# Reading a nanobody interface on pyridoxal 4-dehydrogenase, one substitution at a time

## The starting design and how it sits

The target is pyridoxal 4-dehydrogenase from Enterobacterales, possibly a single domain of it. The binder is a nanobody, a single antibody domain that reaches its target mainly through three loops, CDR1, CDR2 and CDR3. Everything below is computed, not measured: models generate each interface, and the effect on binding is predicted from it.

Target sequence: MSGLLAGKRIVVTGAARGLGRSFAAAVAQAGASVVMCDILAEELQDSAASLREQGAQVEAQVIDLASPQSITAAFSAIAKGGAIDGLVNNRRDGNRCRWQNHDGIRH

Starting binder sequence: EVQLVESGGGLVQTGGSLRLSCTASGSISNFLAMGWYRQVPGTQYELVAGITSAGSLDYEDSVKGRFTISRDNAKNTLYLQMNSLKPEDTGMYYCAGLSVRSLEISWGQGTQVTVSS

Residues are numbered sequentially along each chain, not by an antibody scheme.

The modelled site on the target is largely nonpolar. Leu19, Phe23, Ala26 and Val27 come from helices, Ile10 and Val88 from strands, and Met1 from a loop. The binder covers this surface with Leu98, Leu103 and Ile105 of CDR3, helped by Ala33 of CDR1. Polar contacts surround it: binder Thr52 and Ser56 hydrogen-bond to target Gln29, binder Asp58 forms a salt bridge with target Arg21, and binder Tyr45 hydrogen-bonds to target Arg92. This design is the first baseline.

## Where CDR1 and CDR3 meet, and the tip of CDR2

The first variant is Ala33Val/Ala96Val. According to the prediction, the pair makes the binder worse at holding the target, so the baseline stays. In the baseline, Ala33 rests against target Phe23 and Ala96 against target Leu19. With valines there, the model no longer settles on a trustworthy arrangement, so no new contacts can be read. Valine is bulkier than alanine, and one or both sites may lack room for it; the pair cannot say which.

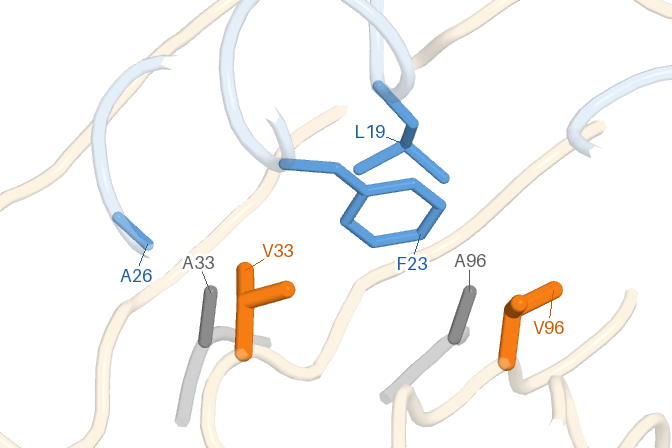
Close-up of Ala33Val/Ala96Val with target Leu19, Phe23 and Ala26; the old side chains are gray, the new ones orange and the target's residues blue. The close-ups each come from a single predicted structure, whose polar contacts are dashed; the discussion ignores those that don't recur across predictions.

Next comes Ser53Leu/Ser99Arg, in CDR2 and CDR3. For this variant, the predicted binding affinity improves, and it becomes the new baseline. Ser53 sits against target Met1, while Leu53 has only a faint contact with target Leu4. Position 99 has no steady target contact before or after. Elsewhere, binder Tyr45 gains a contact with target Asp93 and binder Leu32 loses one with Met1. These contacts do not explain the gain, and neither substitution can claim it alone.

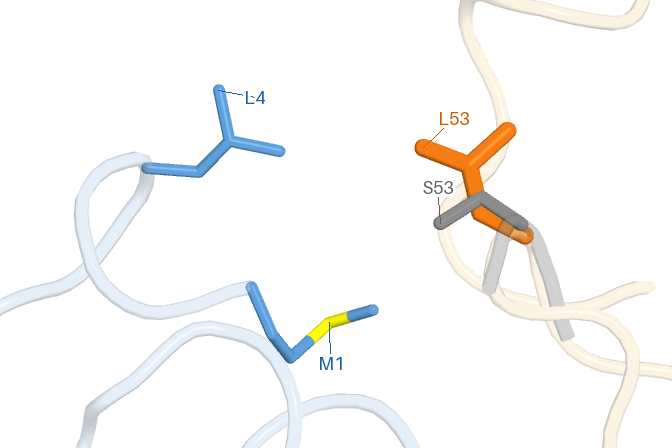
Close-up of Ser53Leu with target Met1 and Leu4.

The next variant, Gly35Gln/Leu98Ile, changes CDR1 and CDR3. Introducing the pair into the binder lowers its predicted affinity for the target by a large margin, and the baseline stays. Gly35 lies lightly against target Leu19, while Leu98 is in firm contact with target Phe23 and Val88. Neither replacement is placed reliably by the model. Glutamine brings a long polar side chain to a mostly nonpolar area, which may be costly, but the isoleucine change could contribute too.

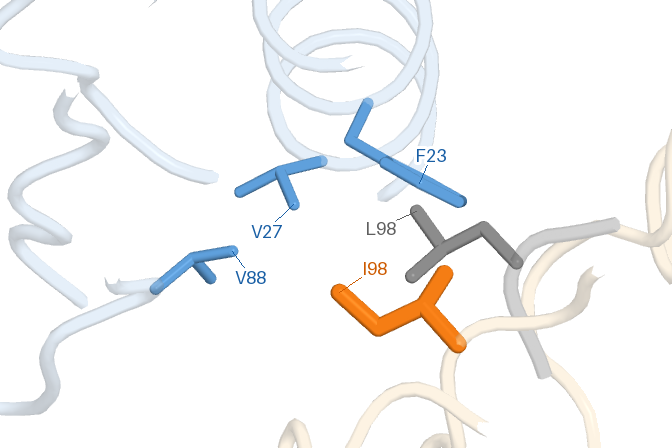
Close-up of Leu98Ile with target Phe23, Val27 and Val88.

## Ile105 and the helix-facing side of CDR1 and CDR2

Ile105Ser is a single substitution in CDR3. With it, the binder is predicted to bind the target much less readily, and the baseline stays. Ile105 nestles against target Phe23, Val88 and Asn90. Serine is smaller and polar, and the model finds no dependable placement for it. Losing nonpolar surface beside Phe23 and Val88 is a likely reason.

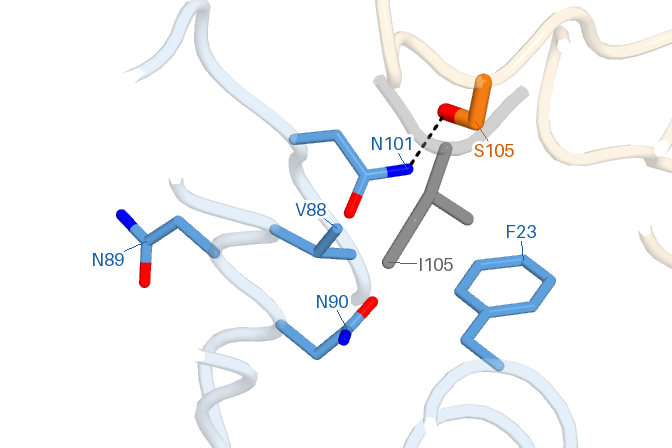
Close-up of Ile105Ser with target Phe23, Val88, Asn89, Asn90 and Asn101.

Leu32Phe/Thr52Ile then changes CDR1 and CDR2 together. Assessed computationally, this variant underperforms the running best, which is kept. Phe32 makes fuller contact with target Leu4, Leu5 and Ala30 than Leu32 did. Ile52 stays against target Ala26 but gives up the hydrogen bond to Gln29. Binder Ser56 also loses its hydrogen bond to Gln29, Asp58 loses one to target Ser22, and Tyr45 leaves Asp93, while Tyr37 gains a hydrogen bond to the backbone of Leu19. The added aromatic contact probably does not repay the lost polar ones.

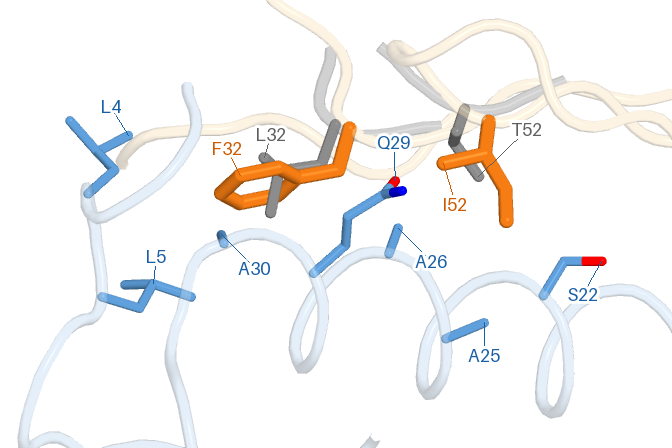
Close-up of Leu32Phe/Thr52Ile with target Leu4, Leu5, Ser22, Ala25, Ala26, Gln29 and Ala30.

## The Phe23 neighborhood, from CDR3 and from CDR1

Leu98Thr tests position 98 alone. According to the prediction, it makes the binder far worse at holding the target, and the baseline stays. Leu98 fills space against target Phe23 and Val88; threonine is shorter and carries a hydroxyl, and the model cannot place it with confidence. The likely cost is nonpolar contact with those two residues.

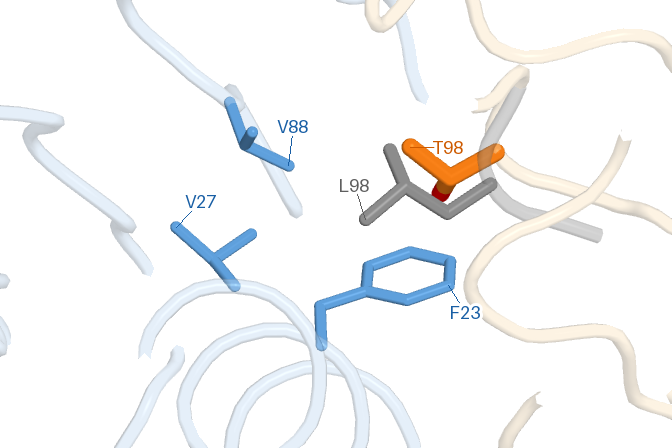
Close-up of Leu98Thr with target Phe23, Val27 and Val88.

Gly35Thr returns to CDR1. For this variant, the predicted binding affinity improves, and it is the new baseline. Glycine has no side chain and only grazes target Leu19; Thr35 makes a proper contact with it. The whole pose shifts, and some contacts go: Tyr45 with Asp93, Thr52 with Ala26, and the Asp58 salt bridge with Arg21. The gain may come from a modest side chain filling space beside Leu19, though the shift makes this uncertain.

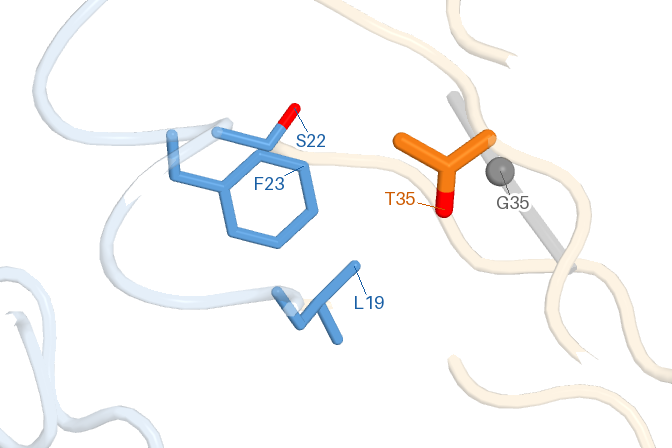
Close-up of Gly35Thr with target Leu19, Ser22 and Phe23.

## The far end of CDR3 and the Gln29 contact

Glu104Asp is a small change in CDR3. Introducing it into the binder keeps its predicted affinity for the target about the same, and the baseline is not replaced. Neither side chain has a steady target contact. Both are negatively charged and aspartate is only slightly shorter, so a flat result is unsurprising.

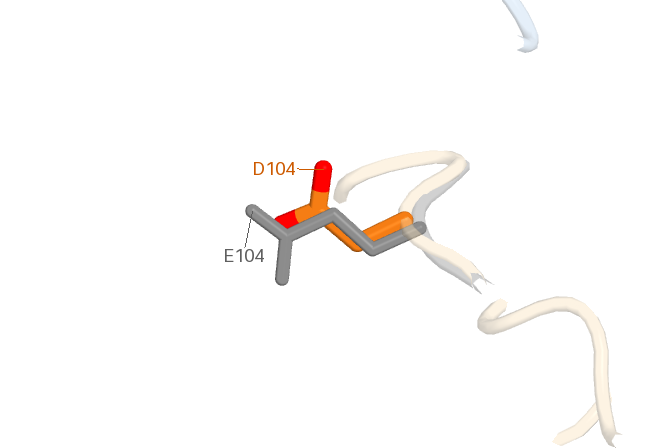
Close-up of Glu104Asp, with no target residue close enough to be drawn.

Thr52Ile now appears by itself. The binder carrying it is predicted to bind the target about as before, so the baseline stays. Thr52 hydrogen-bonds to target Gln29; Ile52 gives that up and lies against target Ala26 instead. One polar contact is apparently traded for one nonpolar contact of similar worth. This suggests, without proving, that Leu32Phe weighed more in the earlier pair, which was tried on a different baseline.

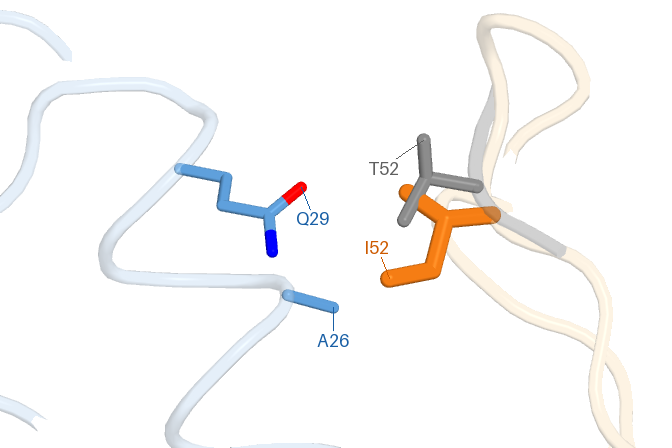
Close-up of Thr52Ile with target Ala26 and Gln29.

Ala33Gly/Val100Ala trims two side chains, in CDR1 and CDR3. In the predictions this variant outperforms the running best and becomes the new baseline. Ala33 rests against target Phe23, while Gly33 only skims Phe23 and Ala26. Position 100 keeps its slight contact with target Leu4 and Leu5. Binder Thr52 gains contacts with Ala26 and Gln29, and Leu32 loses Ala26. Less bulk may let the neighboring loops settle better, but the two substitutions are not separated.

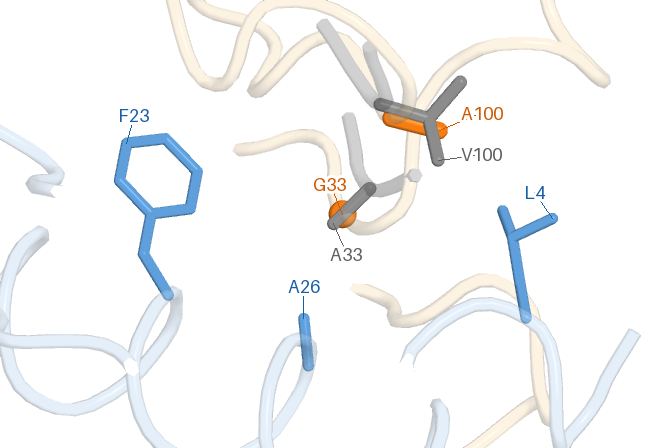
Close-up of Ala33Gly/Val100Ala with target Leu4, Phe23 and Ala26.

## The nonpolar center again

Ile105Tyr puts a large aromatic residue in CDR3. According to the prediction, it makes the binder far worse at holding the target, and the baseline stays. Where Ile105 sits firmly against target Phe23, Val88 and Asn90, Tyr105 has only light contact with Phe23, Val88 and Asn89. The pose shifts: Ala100 gains target Met1, but Thr52 and Ser56 lose their hydrogen bonds to Gln29. Tyrosine is probably too big for this place.

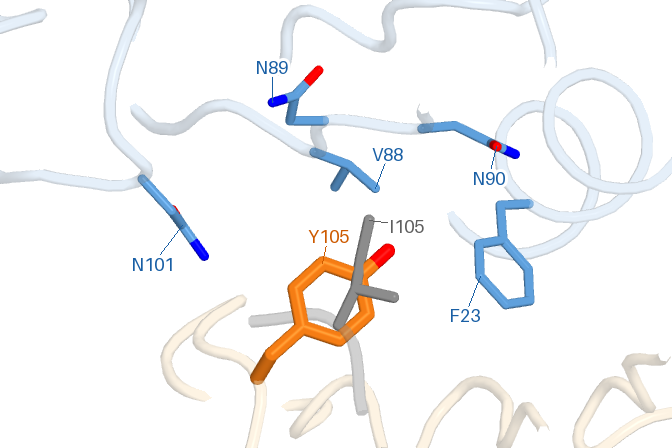
Close-up of Ile105Tyr with target Phe23, Val88, Asn89, Asn90 and Asn101.

Leu32Ile/Gly33Leu changes two neighbors in CDR1. For this variant, the predicted binding affinity declines sharply, and the baseline stays. Leu32 lies against target Val27 and Ala30, and Gly33 skims Phe23 and Ala26. The model gives no reliable position for either new residue. Leucine is far bulkier than glycine, so crowding at position 33 is a plausible cause, but the change at 32 may share in it.

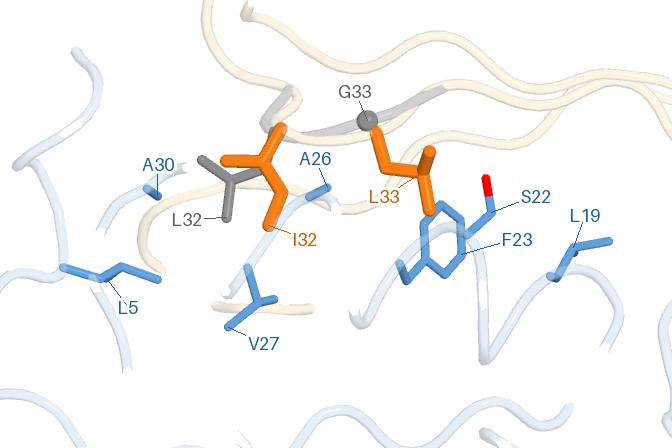
Close-up of Leu32Ile/Gly33Leu, the variant laid onto the earlier design's pose, with target Leu5, Leu19, Ser22, Phe23, Ala26, Val27 and Ala30.

Thr35Asp/Leu98Gly alters CDR1 and CDR3. Introducing the pair into the binder lowers its predicted affinity for the target by a large margin, and the baseline stays. Asp35 touches target Gly18 and Leu19 and hydrogen-bonds to the backbone of Leu19, but loses Phe23. Gly98 keeps only traces of contact with Leu19 and Phe23, and Val88 is lost. The pose shifts, and Tyr37 and Leu47 lose their contacts with Leu19 and Gly18. Removing the leucine side chain likely costs much, and a negative charge near Phe23 may add to it.

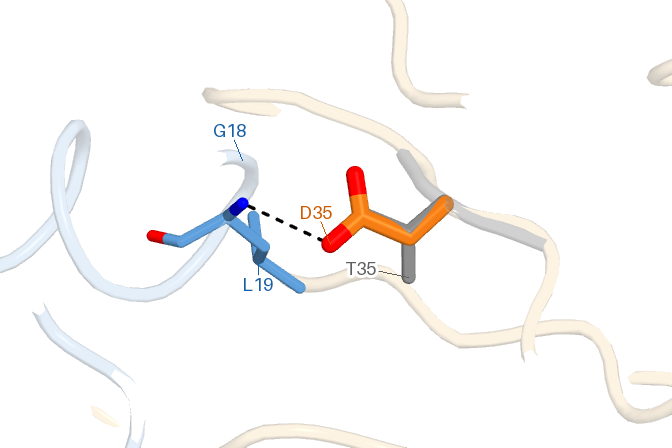
Close-up of Thr35Asp, the old binder laid onto the new pose, with target Gly18 and Leu19.

## Around the rim of the site

Ala96Tyr/Gly97Ala works at the start of CDR3. With this pair, the binder is predicted to bind the target much less readily, and the baseline stays. Tyr96 makes more of target Leu19 than Ala96 did, and position 97 still only brushes Phe23. However, the pose shifts and binder Trp107 loses both Leu19 and Arg92. The bulky tyrosine may push out more contact than it brings, though Gly97Ala cannot be excluded.

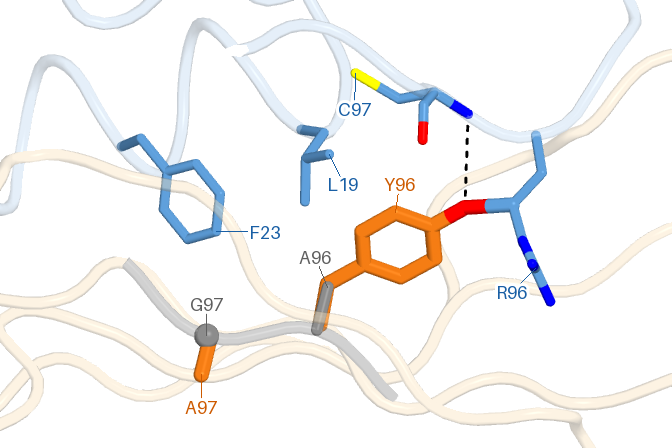
Close-up of Ala96Tyr/Gly97Ala with target Leu19, Phe23, Arg96 and Cys97.

Ser56Met/Gly97Ser pairs CDR2 with CDR3. Assessed computationally, this variant underperforms the running best, which is kept. Ser56 hydrogen-bonds to target Gln29; Met56 only lies against it. Position 97 keeps its slight contact with Phe23. Swapping a polar partner of Gln29 for a nonpolar one is the likelier cost, but the pair leaves it unproven.

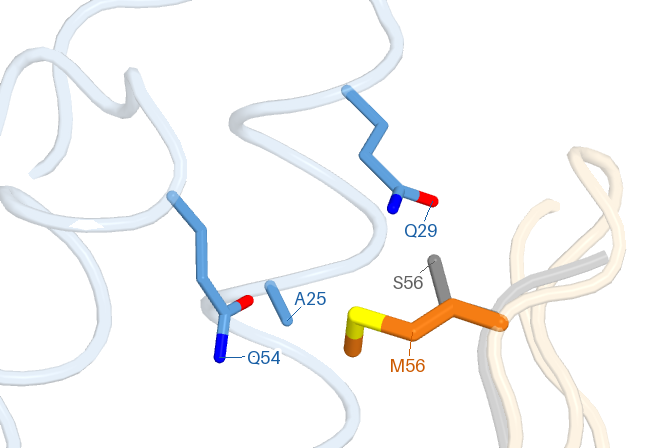
Close-up of Ser56Met with target Ala25, Gln29 and Gln54.

Ala100Asp/Ile105Leu changes two CDR3 positions. According to the prediction, it makes the binder far worse at holding the target, and the baseline stays. Asp100 keeps the slight contact with target Leu4 and Leu5, now with a negative charge beside nonpolar residues. Leu105 holds on to Phe23 but loses Val88 and Asn90. Leucine matches isoleucine in size but not in shape, so the lost contacts may reflect fit; the charge may also hurt.

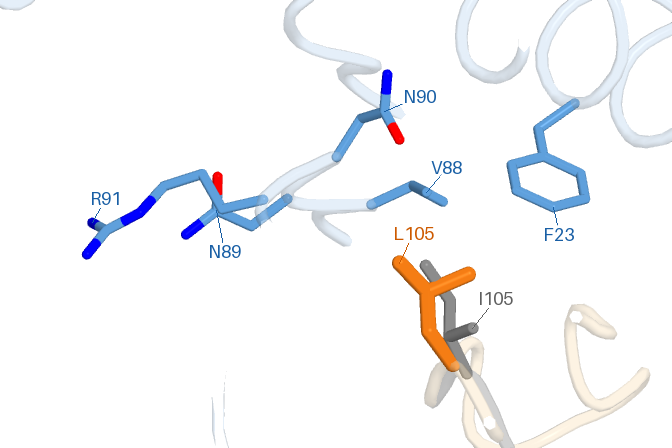
Close-up of Ile105Leu with target Phe23, Val88, Asn89, Asn90 and Arg91.

## The best design

The best design is the baseline left by Ala33Gly/Val100Ala. It carries Ala33Gly, Gly35Thr, Ser53Leu, Ser99Arg and Val100Ala, and is predicted to bind far better than the start.

Final binder sequence: EVQLVESGGGLVQTGGSLRLSCTASGSISNFLGMTWYRQVPGTQYELVAGITLAGSLDYEDSVKGRFTISRDNAKNTLYLQMNSLKPEDTGMYYCAGLRARSLEISWGQGTQVTVSS

Its modelled interface is confident. Leu98, Leu103 and Ile105 cover Phe23, Val88, Ile10 and Gly86, while Thr35 touches Leu19 and Phe23. Leu53 now meets Met1. Thr52 and Ser56 hydrogen-bond to Gln29, Asp58 pairs with Arg21, and Tyr37 and the backbone of Gly108 hydrogen-bond to Arg92.

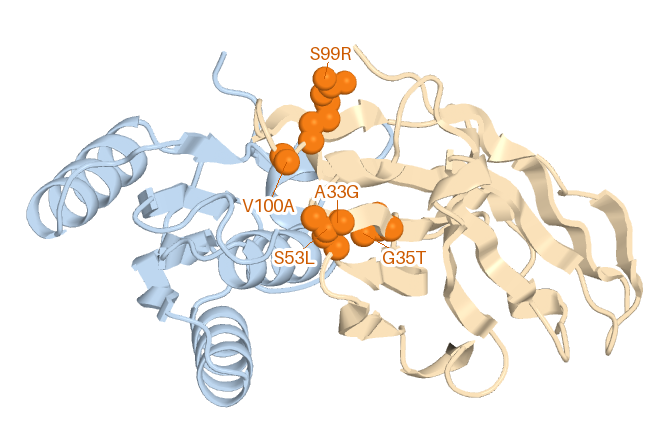
The whole final complex, target pale blue and binder pale orange, with the side chains that differ from the start as orange spheres.

## What this target wants from a binder

The predictions favor a nonpolar CDR3 center above all. Position 105 wants isoleucine: serine and tyrosine each fail badly alone, and leucine fails alongside Ala100Asp. Position 98 wants leucine: threonine alone is far worse, and isoleucine and glycine do badly in pairs. Leu103 fills a similar role against Ile10 and Val88, but is never varied.

CDR1 calls for restraint. Threonine suits position 35, whereas glutamine and aspartate appear only in losing pairs. Position 33 seems to favor very small residues, and position 32 is best left as leucine, though both lessons rest on paired changes. Position 96 likewise seems to prefer alanine over valine or tyrosine.

Toward Gln29, a polar residue at 56 looks useful, while position 52 accepts threonine or isoleucine. Asp58 offers a charge suited to Arg21, although that contact comes and goes between models. The benefit of Ser53Leu/Ser99Arg is worth keeping but remains unexplained. What to avoid is bulk at tight positions, and polar or charged side chains pressed against Phe23 and Val88.